User: The target is a bacterial core-binding (CB) domain-containing protein.

Target sequence: MSPTELERYHRLYELHLTNLTLQGKRPATIDAYSRAVRRISEFFDRSPDTLSTTDLKNFFASLISTHSWSTVKLDRSGLQFFYCHTLNY

Starting minibinder: SEEEEEDAEIARRFARFLLRALDDPSASKRETLRDFESAMRELERQGRLSPRLRDALEALRGIFEMLPGLDQ

Predicted complex (target, then binder):
């Protein structure tokens, strides 16, 4: 990840945490939704705002085969929160 | 367990159904979701839709619904 992309990623990640707090999410939920963003970013070595529909499809296909359904459910919820509330998609 | 393995296989079949629809430019999102939901209701009628499997299938549906918003 380039230095410019990394700076943008850290800013978006901090906004994600702020948005979770402002919506009154409990600490365990904040932790799980935060882990979701970190997991997808590490999977691609990219900031999640740069990912396409195909990238997300591939991520979830991999996650389904390598993690529990509880993790898949939490990651989907955390990423939906991120895209809806931080990226305004 | 045999139950967990069956649930995983069912979930993979549903995931493949959605993935095929995403790759098909002629596929209707609304019809795909309708067929997905009908298959879920059939599993429920057969007593094969455990709470854990329901959560997995609803997560898959949510993923599919979320993805078109990212193709803008």
């Amino acid at each position: 990840m380039s230095p410019t992309e990394l700076e943008r990623y850290h800013r978006l990640y901090e906004l994600h945490l702020t948005n979770l707090t402002l919506q009154g999410k409990r600490p365990a939920t904040i932790d799980a939704y935060s882990r979701a963003v970190r997991r997808i970013s590490e999977f691609f070595d990219r900031s999640p705002d740069t990912l396409s529909t195909t990238d997300l499809k591939n991520f979830f296909a991999s996650l389904i085969s390598t993690h529990s359904w509880s993790t898949v459910k939490l990651d989907r919820s955390g990423l939906q929160f991120f895209y809806c509330h931080t990226l305004n998609y | 367990s045999e139950e967990e393995e069956e649930d995983a296989e069912i979930a993979r079949r549903f995931a493949r159904f959605l993935l095929r629809a995403l790759d098909d430019p002629s596929a209707s999102k609304r019809e795909t979701l309708r067929d997905f939901e009908s298959a879920m209701r059939e599993l429920e009628r057969q007593g094969r839709l455990s709470p854990r499997l329901r959560d997995a299938l609803e997560a898959l549906r949510g993923i599919f619904e979320m993805l078109p918003g990212l193709d803008q």

Expert: All structures and binding effects discussed here are computed predictions, and none is a measurement.

User: What does A11P do to the binder?

Expert: It is predicted to be neutral. Proline in helix 1 rests against the target's W69, as alanine does, and binder M66 gains contact with target R76. Proline often strains a helix, but no net cost appears here. The starting design remains the current lead.

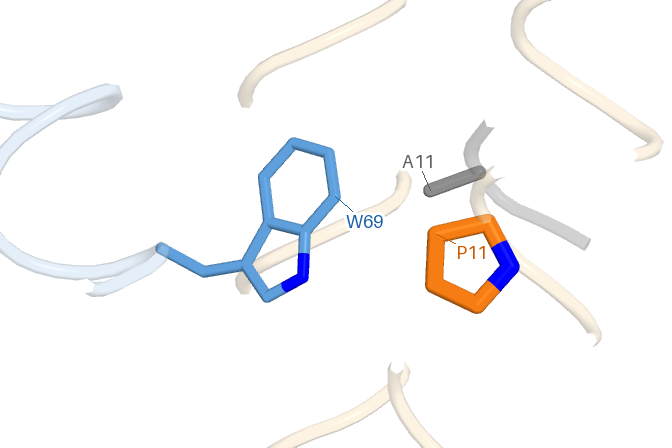
A11P beside target W69, with the old side chain gray, the new one orange and target residues blue. In every panel, a dashed line is a polar contact in that particular model; the description keeps to bonds found in a majority of the models.

User: What about L19F, R52M and L67H together?

Expert: The prediction is deleterious, with no reliable binding arrangement. In the current lead, L19 touches target K57, R52 has no stable contact, and L67 in helix 3 meets target L56 and K57. A polar histidine may suit that greasy spot poorly, but the changes cannot be separated.

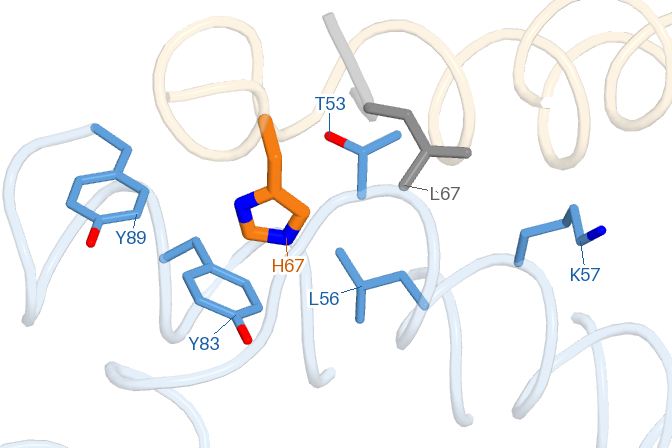
L67H with target T53, L56, K57, Y83 and Y89.

User: And A8L, A59V, L60F and I63L?

Expert: This candidate is also predicted to be deleterious, and its placement is uncertain. Before the changes, A8 grazes target W69, while helix 3 sets A59 against target K73, L60 against W69, and I63 against F60 and R76. The replacements are all hydrophobic, so size or shape may be the difficulty.

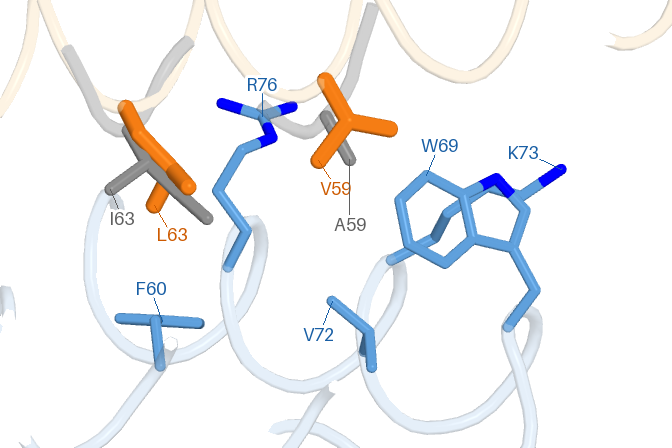
I63L and A59V with target F60, W69, V72, K73 and R76.

User: How do A56K, L70N and D71L fare?

Expert: They are predicted to be deleterious, leaving no trustworthy fit. The current lead's A56 touches target W69. In the terminal loop, L70 lies against target L56, Y83 and Y89, and D71 hydrogen-bonds to target T53. Asparagine offers less nonpolar surface and leucine cannot make that side-chain bond, either of which could matter.

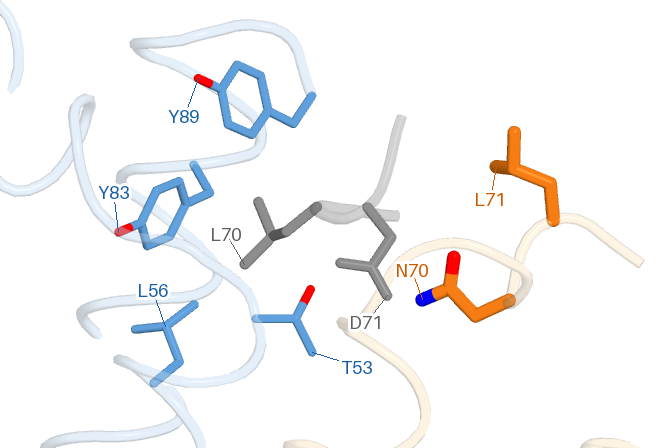
L70N and D71L laid onto the earlier design's pose, with target T53, L56, Y83 and Y89.

User: What happens with S38A?

Expert: A neutral effect is predicted. Neither serine nor alanine at this helix 2 position holds a contact with the target, and the current lead stays.

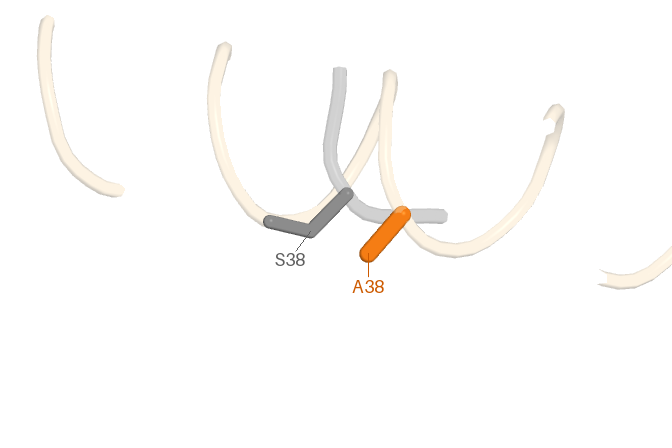
S38A, with no target residue near enough to draw.

User: And A59T?

Expert: It is predicted to be strongly beneficial and becomes the current lead. Alanine meets only target K73, whereas threonine also reaches W69 and V72. Its small branched side chain probably fills space that alanine leaves empty. Binder D23 also settles against target K57, its salt-bridge partner.

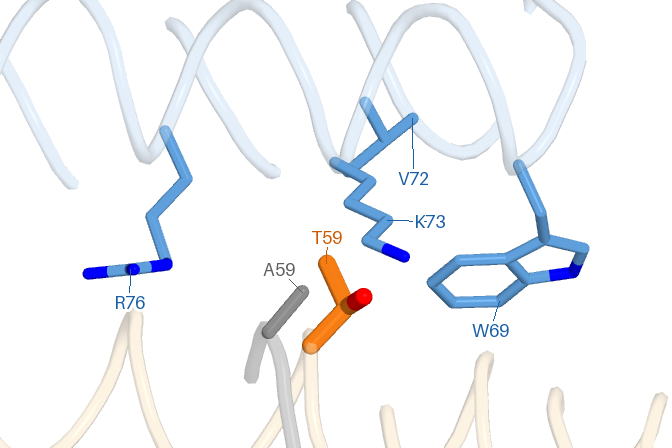
A59T with target W69, V72, K73 and R76.

User: What comes of A56L, T59W, G62W and L70W?

Expert: The set is predicted to be strongly deleterious, with no dependable docking. All are enlargements: at A56 and T59 beside target W69, at G62, which skims target R76, and at L70 beside target Y83 and Y89. Crowding is a plausible cause.

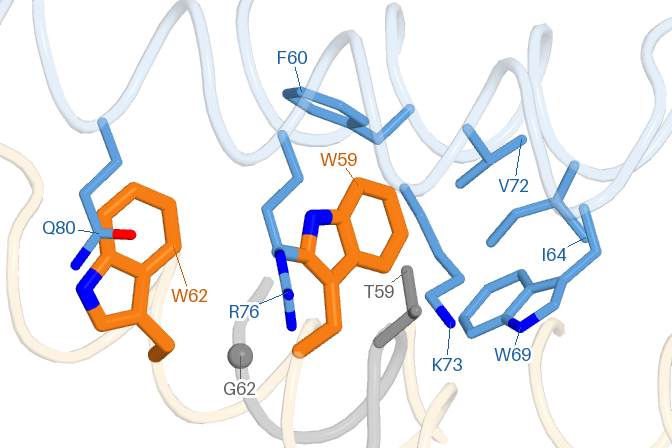
T59W and G62W with target F60, I64, W69, V72, K73, R76 and Q80.

User: What about L19E, L22Y, D55N and L60R?

Expert: Strongly deleterious is again the prediction, and the binding geometry is unresolved. In the current lead, L19, L22 and L60 touch target A61, K57 and W69 respectively, and D55 forms a salt bridge with target K73. The candidate puts charges at nonpolar contacts and removes the charge needed for that bridge, which may explain the result.

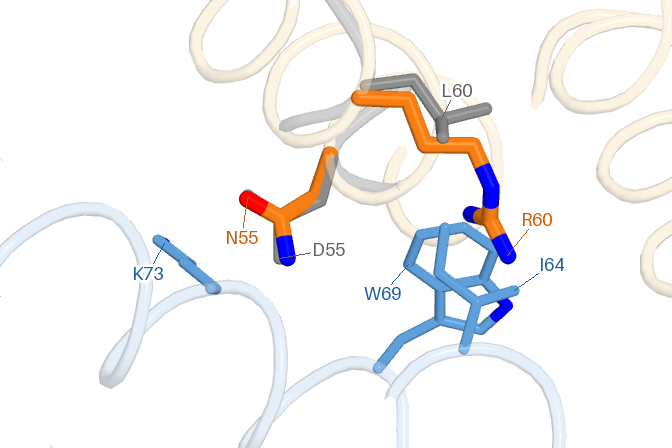
L60R and D55N laid onto the earlier design's pose, with target I64, W69 and K73.

User: What does L67S do alone?

Expert: It is predicted to be deleterious. Leucine nestles against target L56 and K57, with a backbone hydrogen bond to T53. Serine loses all of this and only brushes target Y83, while binder T59 trades target W69 for R76. The leucine's hydrophobic bulk seems to help seat helix 3.

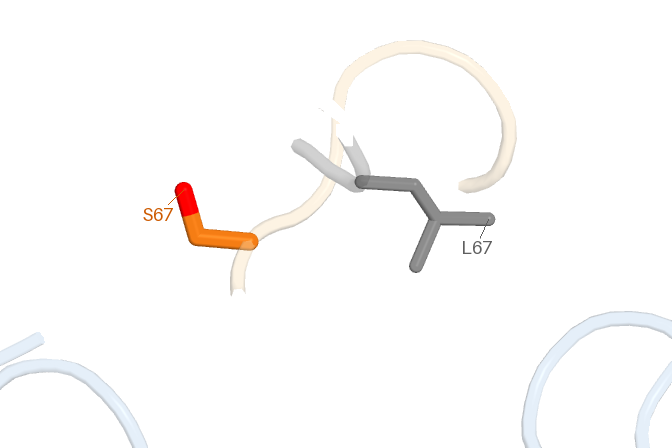
L67S with the old binder laid onto the new pose, and no target residue near enough to draw.

User: And M66R?

Expert: This change is predicted to be strongly deleterious, and no convincing complex emerges. Methionine in helix 3 lies against target F60, L79 and Q80. Arginine would bring a positive charge into that largely nonpolar patch, near target R76, which is probably costly.

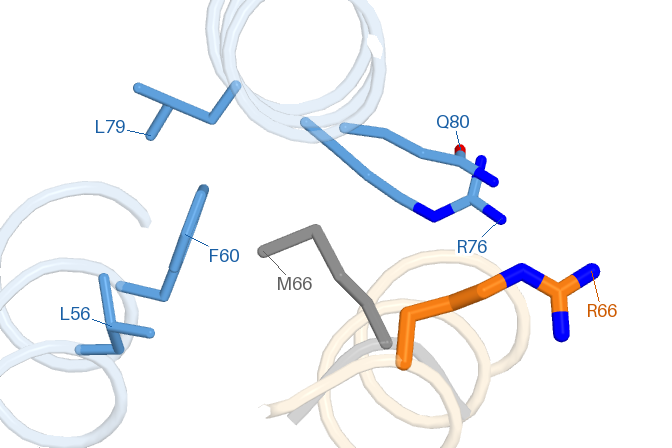
M66R with target L56, F60, R76, L79 and Q80.

User: How about R20S, M40V and M66W?

Expert: Together they are predicted to be beneficial, giving a new current lead. Tryptophan keeps methionine's partners and adds target L56, R76 and Y83, and binder A15 now meets target I64. Positions 20 and 40 have no lasting target contact before or after. The broad ring is the likeliest contributor, though it is not tested alone.

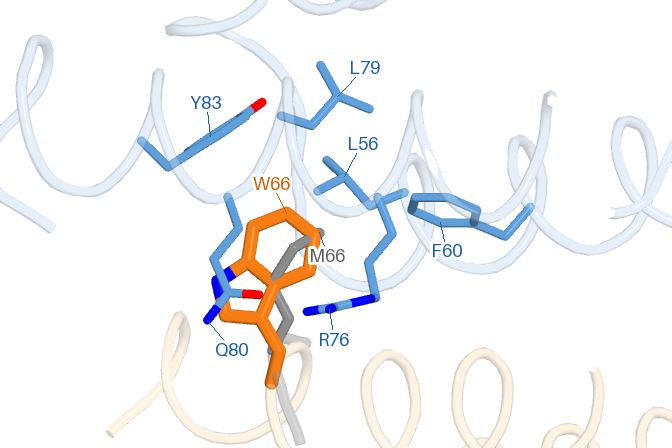
M66W with target L56, F60, R76, L79, Q80 and Y83.

User: What is the effect of D71Q?

Expert: It is predicted to be neutral, so it is not kept. Glutamine touches and hydrogen-bonds to target T53 just as aspartate does, suggesting the negative charge is dispensable.

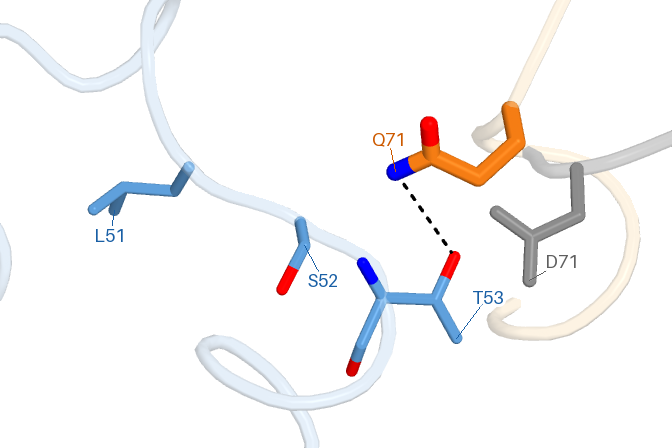
D71Q with target L51, S52 and T53.

User: And L19V, L60E and L70M?

Expert: The combination is predicted to be strongly deleterious. Valine keeps target K57 but loses A61, while methionine keeps target Y83 and Y89 and adds L56. Glutamate still touches target W69, but binder T59 no longer does. Placing a charge against that ring may be the main cost, although no change is isolated.

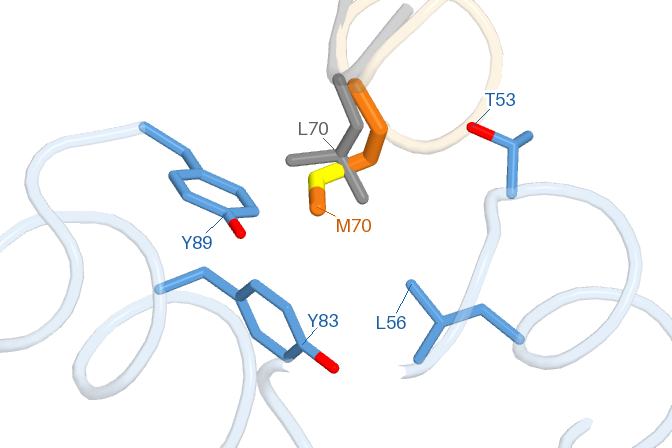
L70M with target T53, L56, Y83 and Y89.

User: What about D23E, A56G and D71Q?

Expert: A deleterious effect is predicted. Glutamate preserves the salt bridge to target K57, while glutamine touches target T53 without the hydrogen bond. Glycine hardly reaches target W69, and binder T59 loses it, although binder L60 and L70 gain target I64 and L56. Since D71Q alone is predicted to be neutral, the lost methyl and glycine's flexibility in helix 3 are reasonable suspects.

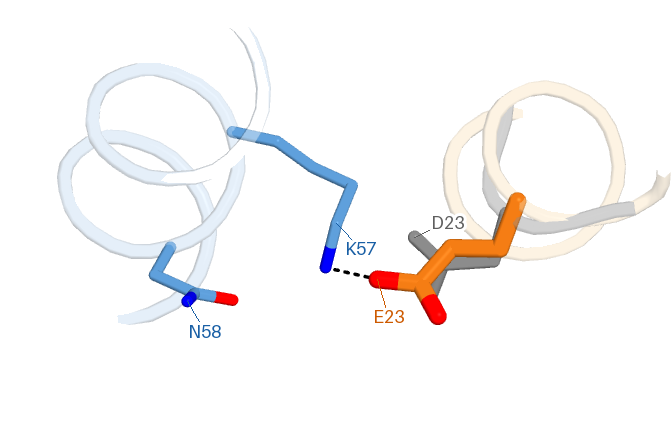
D23E with target K57 and N58.

User: How does D55L fare?

Expert: It is predicted to be beneficial and joins the current lead. Aspartate by now only grazes target K73, whereas leucine leans on target W69. Covering more of that ring apparently outweighs both the lost charge and the lost contact between binder A15 and target I64.

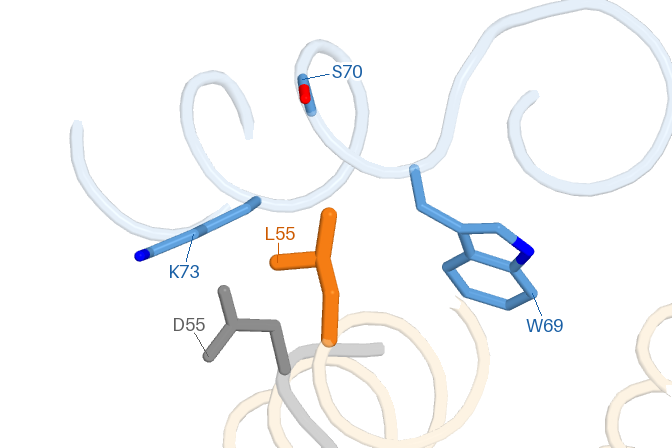
D55L with target W69, S70 and K73.

User: And L19F, L55Q and D71L?

Expert: This candidate is predicted to be deleterious. Phenylalanine extends from target A61 to K57, F60 and I64, and binder L60 and L70 gain target I64 and L56. However, Q55 leaves target W69 and merely skims S70 and K73, and L71 all but loses target T53. Those losses may outweigh the gains.

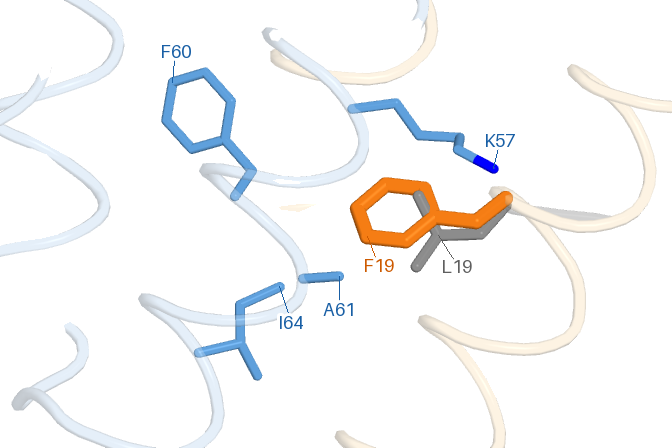
L19F with target K57, F60, A61 and I64.

User: What about L19F with D35K and D71Q?

Expert: The prediction is neutral, and the current lead stands. F19 again spreads across target K57, F60, A61 and I64, Q71 keeps the contact with target T53, and position 35 in helix 2 stays off the interface. Wider contact evidently does not guarantee better predicted binding.

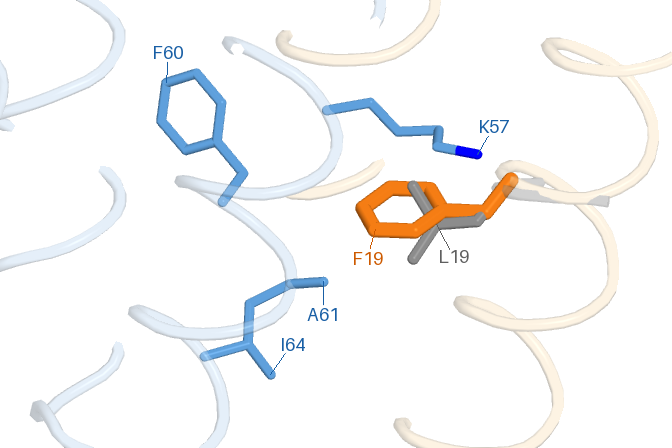
L19F beside target K57, F60, A61 and I64.

User: And A15Q, L19F, G69A and D71Q?

Expert: These are predicted to be beneficial, and all enter the current lead. Q15 in helix 1 gains target I64, and F19 adds target K57 to A61. Q71 leaves target T53 and just brushes Y89, while binder A11 loses target W69. Binder position 69 has no stable contact either way, though alanine may steady helix 3. The preceding candidate shares L19F and D71Q, which points tentatively to A15Q or G69A.

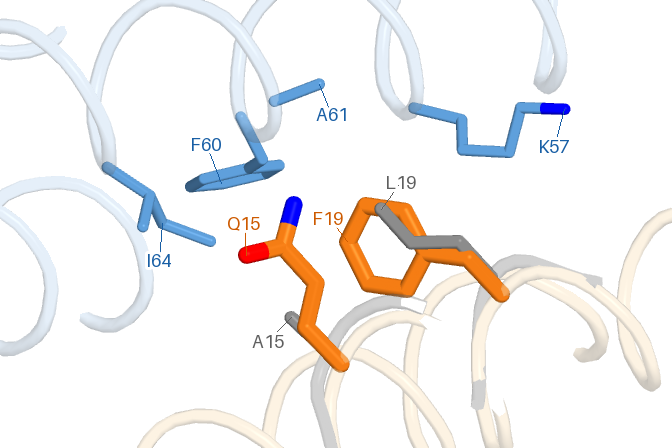
L19F and A15Q with target K57, F60, A61 and I64.

User: Which design is best overall?

Expert: That candidate, which carries A15Q, L19F, R20S, M40V, D55L, A59T, M66W, G69A and D71Q. It is predicted to bind far better than the start, with a confidently modelled interface.

Final sequence: SEEEEEDAEIARRFQRFLFSALDDPSASKRETLRDFESAVRELERQGRLSPRLRLALETLRGIFEWLPALQQ

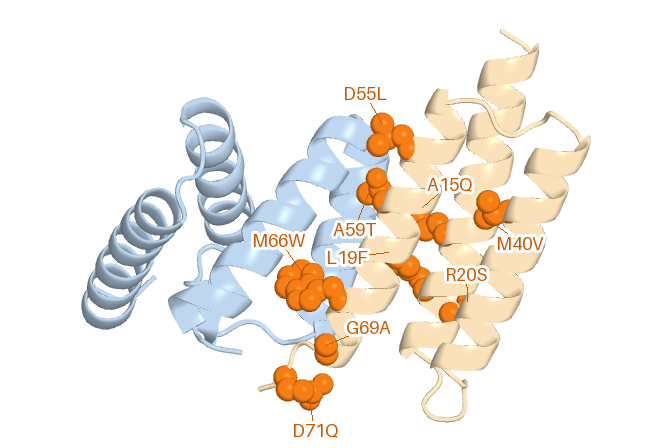
The final complex, with the target pale blue, the binder pale orange and side chains that differ from the start as orange spheres.

User: What does this target want from a binder?

Expert: The predictions favor a mostly nonpolar face on binder helix 3. Around target W69, they favor leucine at binder positions 55 and 60, alanine at 56, and a compact threonine at 59 that also meets target V72 and K73. Further along, binder I63 covers target F60 and R76, and a large aromatic at 66 suits the patch formed by target L56, F60, L79, Q80 and Y83. Binder L67 supplies hydrophobic bulk against target L56 and K57, as does binder L70 against target Y83 and Y89.

Helix 1 adds Q15 against target I64, F19 and L22 beside target K57, and an acidic residue at 23 to pair with that lysine. Binder position 71 accepts aspartate or glutamine.

The predictions most clearly disfavor arginine at binder position 66 and serine at 67. Less certainly, because these changes come in groups, they disfavor charges at 19 and 60, glycine at 56, and several bulky additions along helix 3 at once.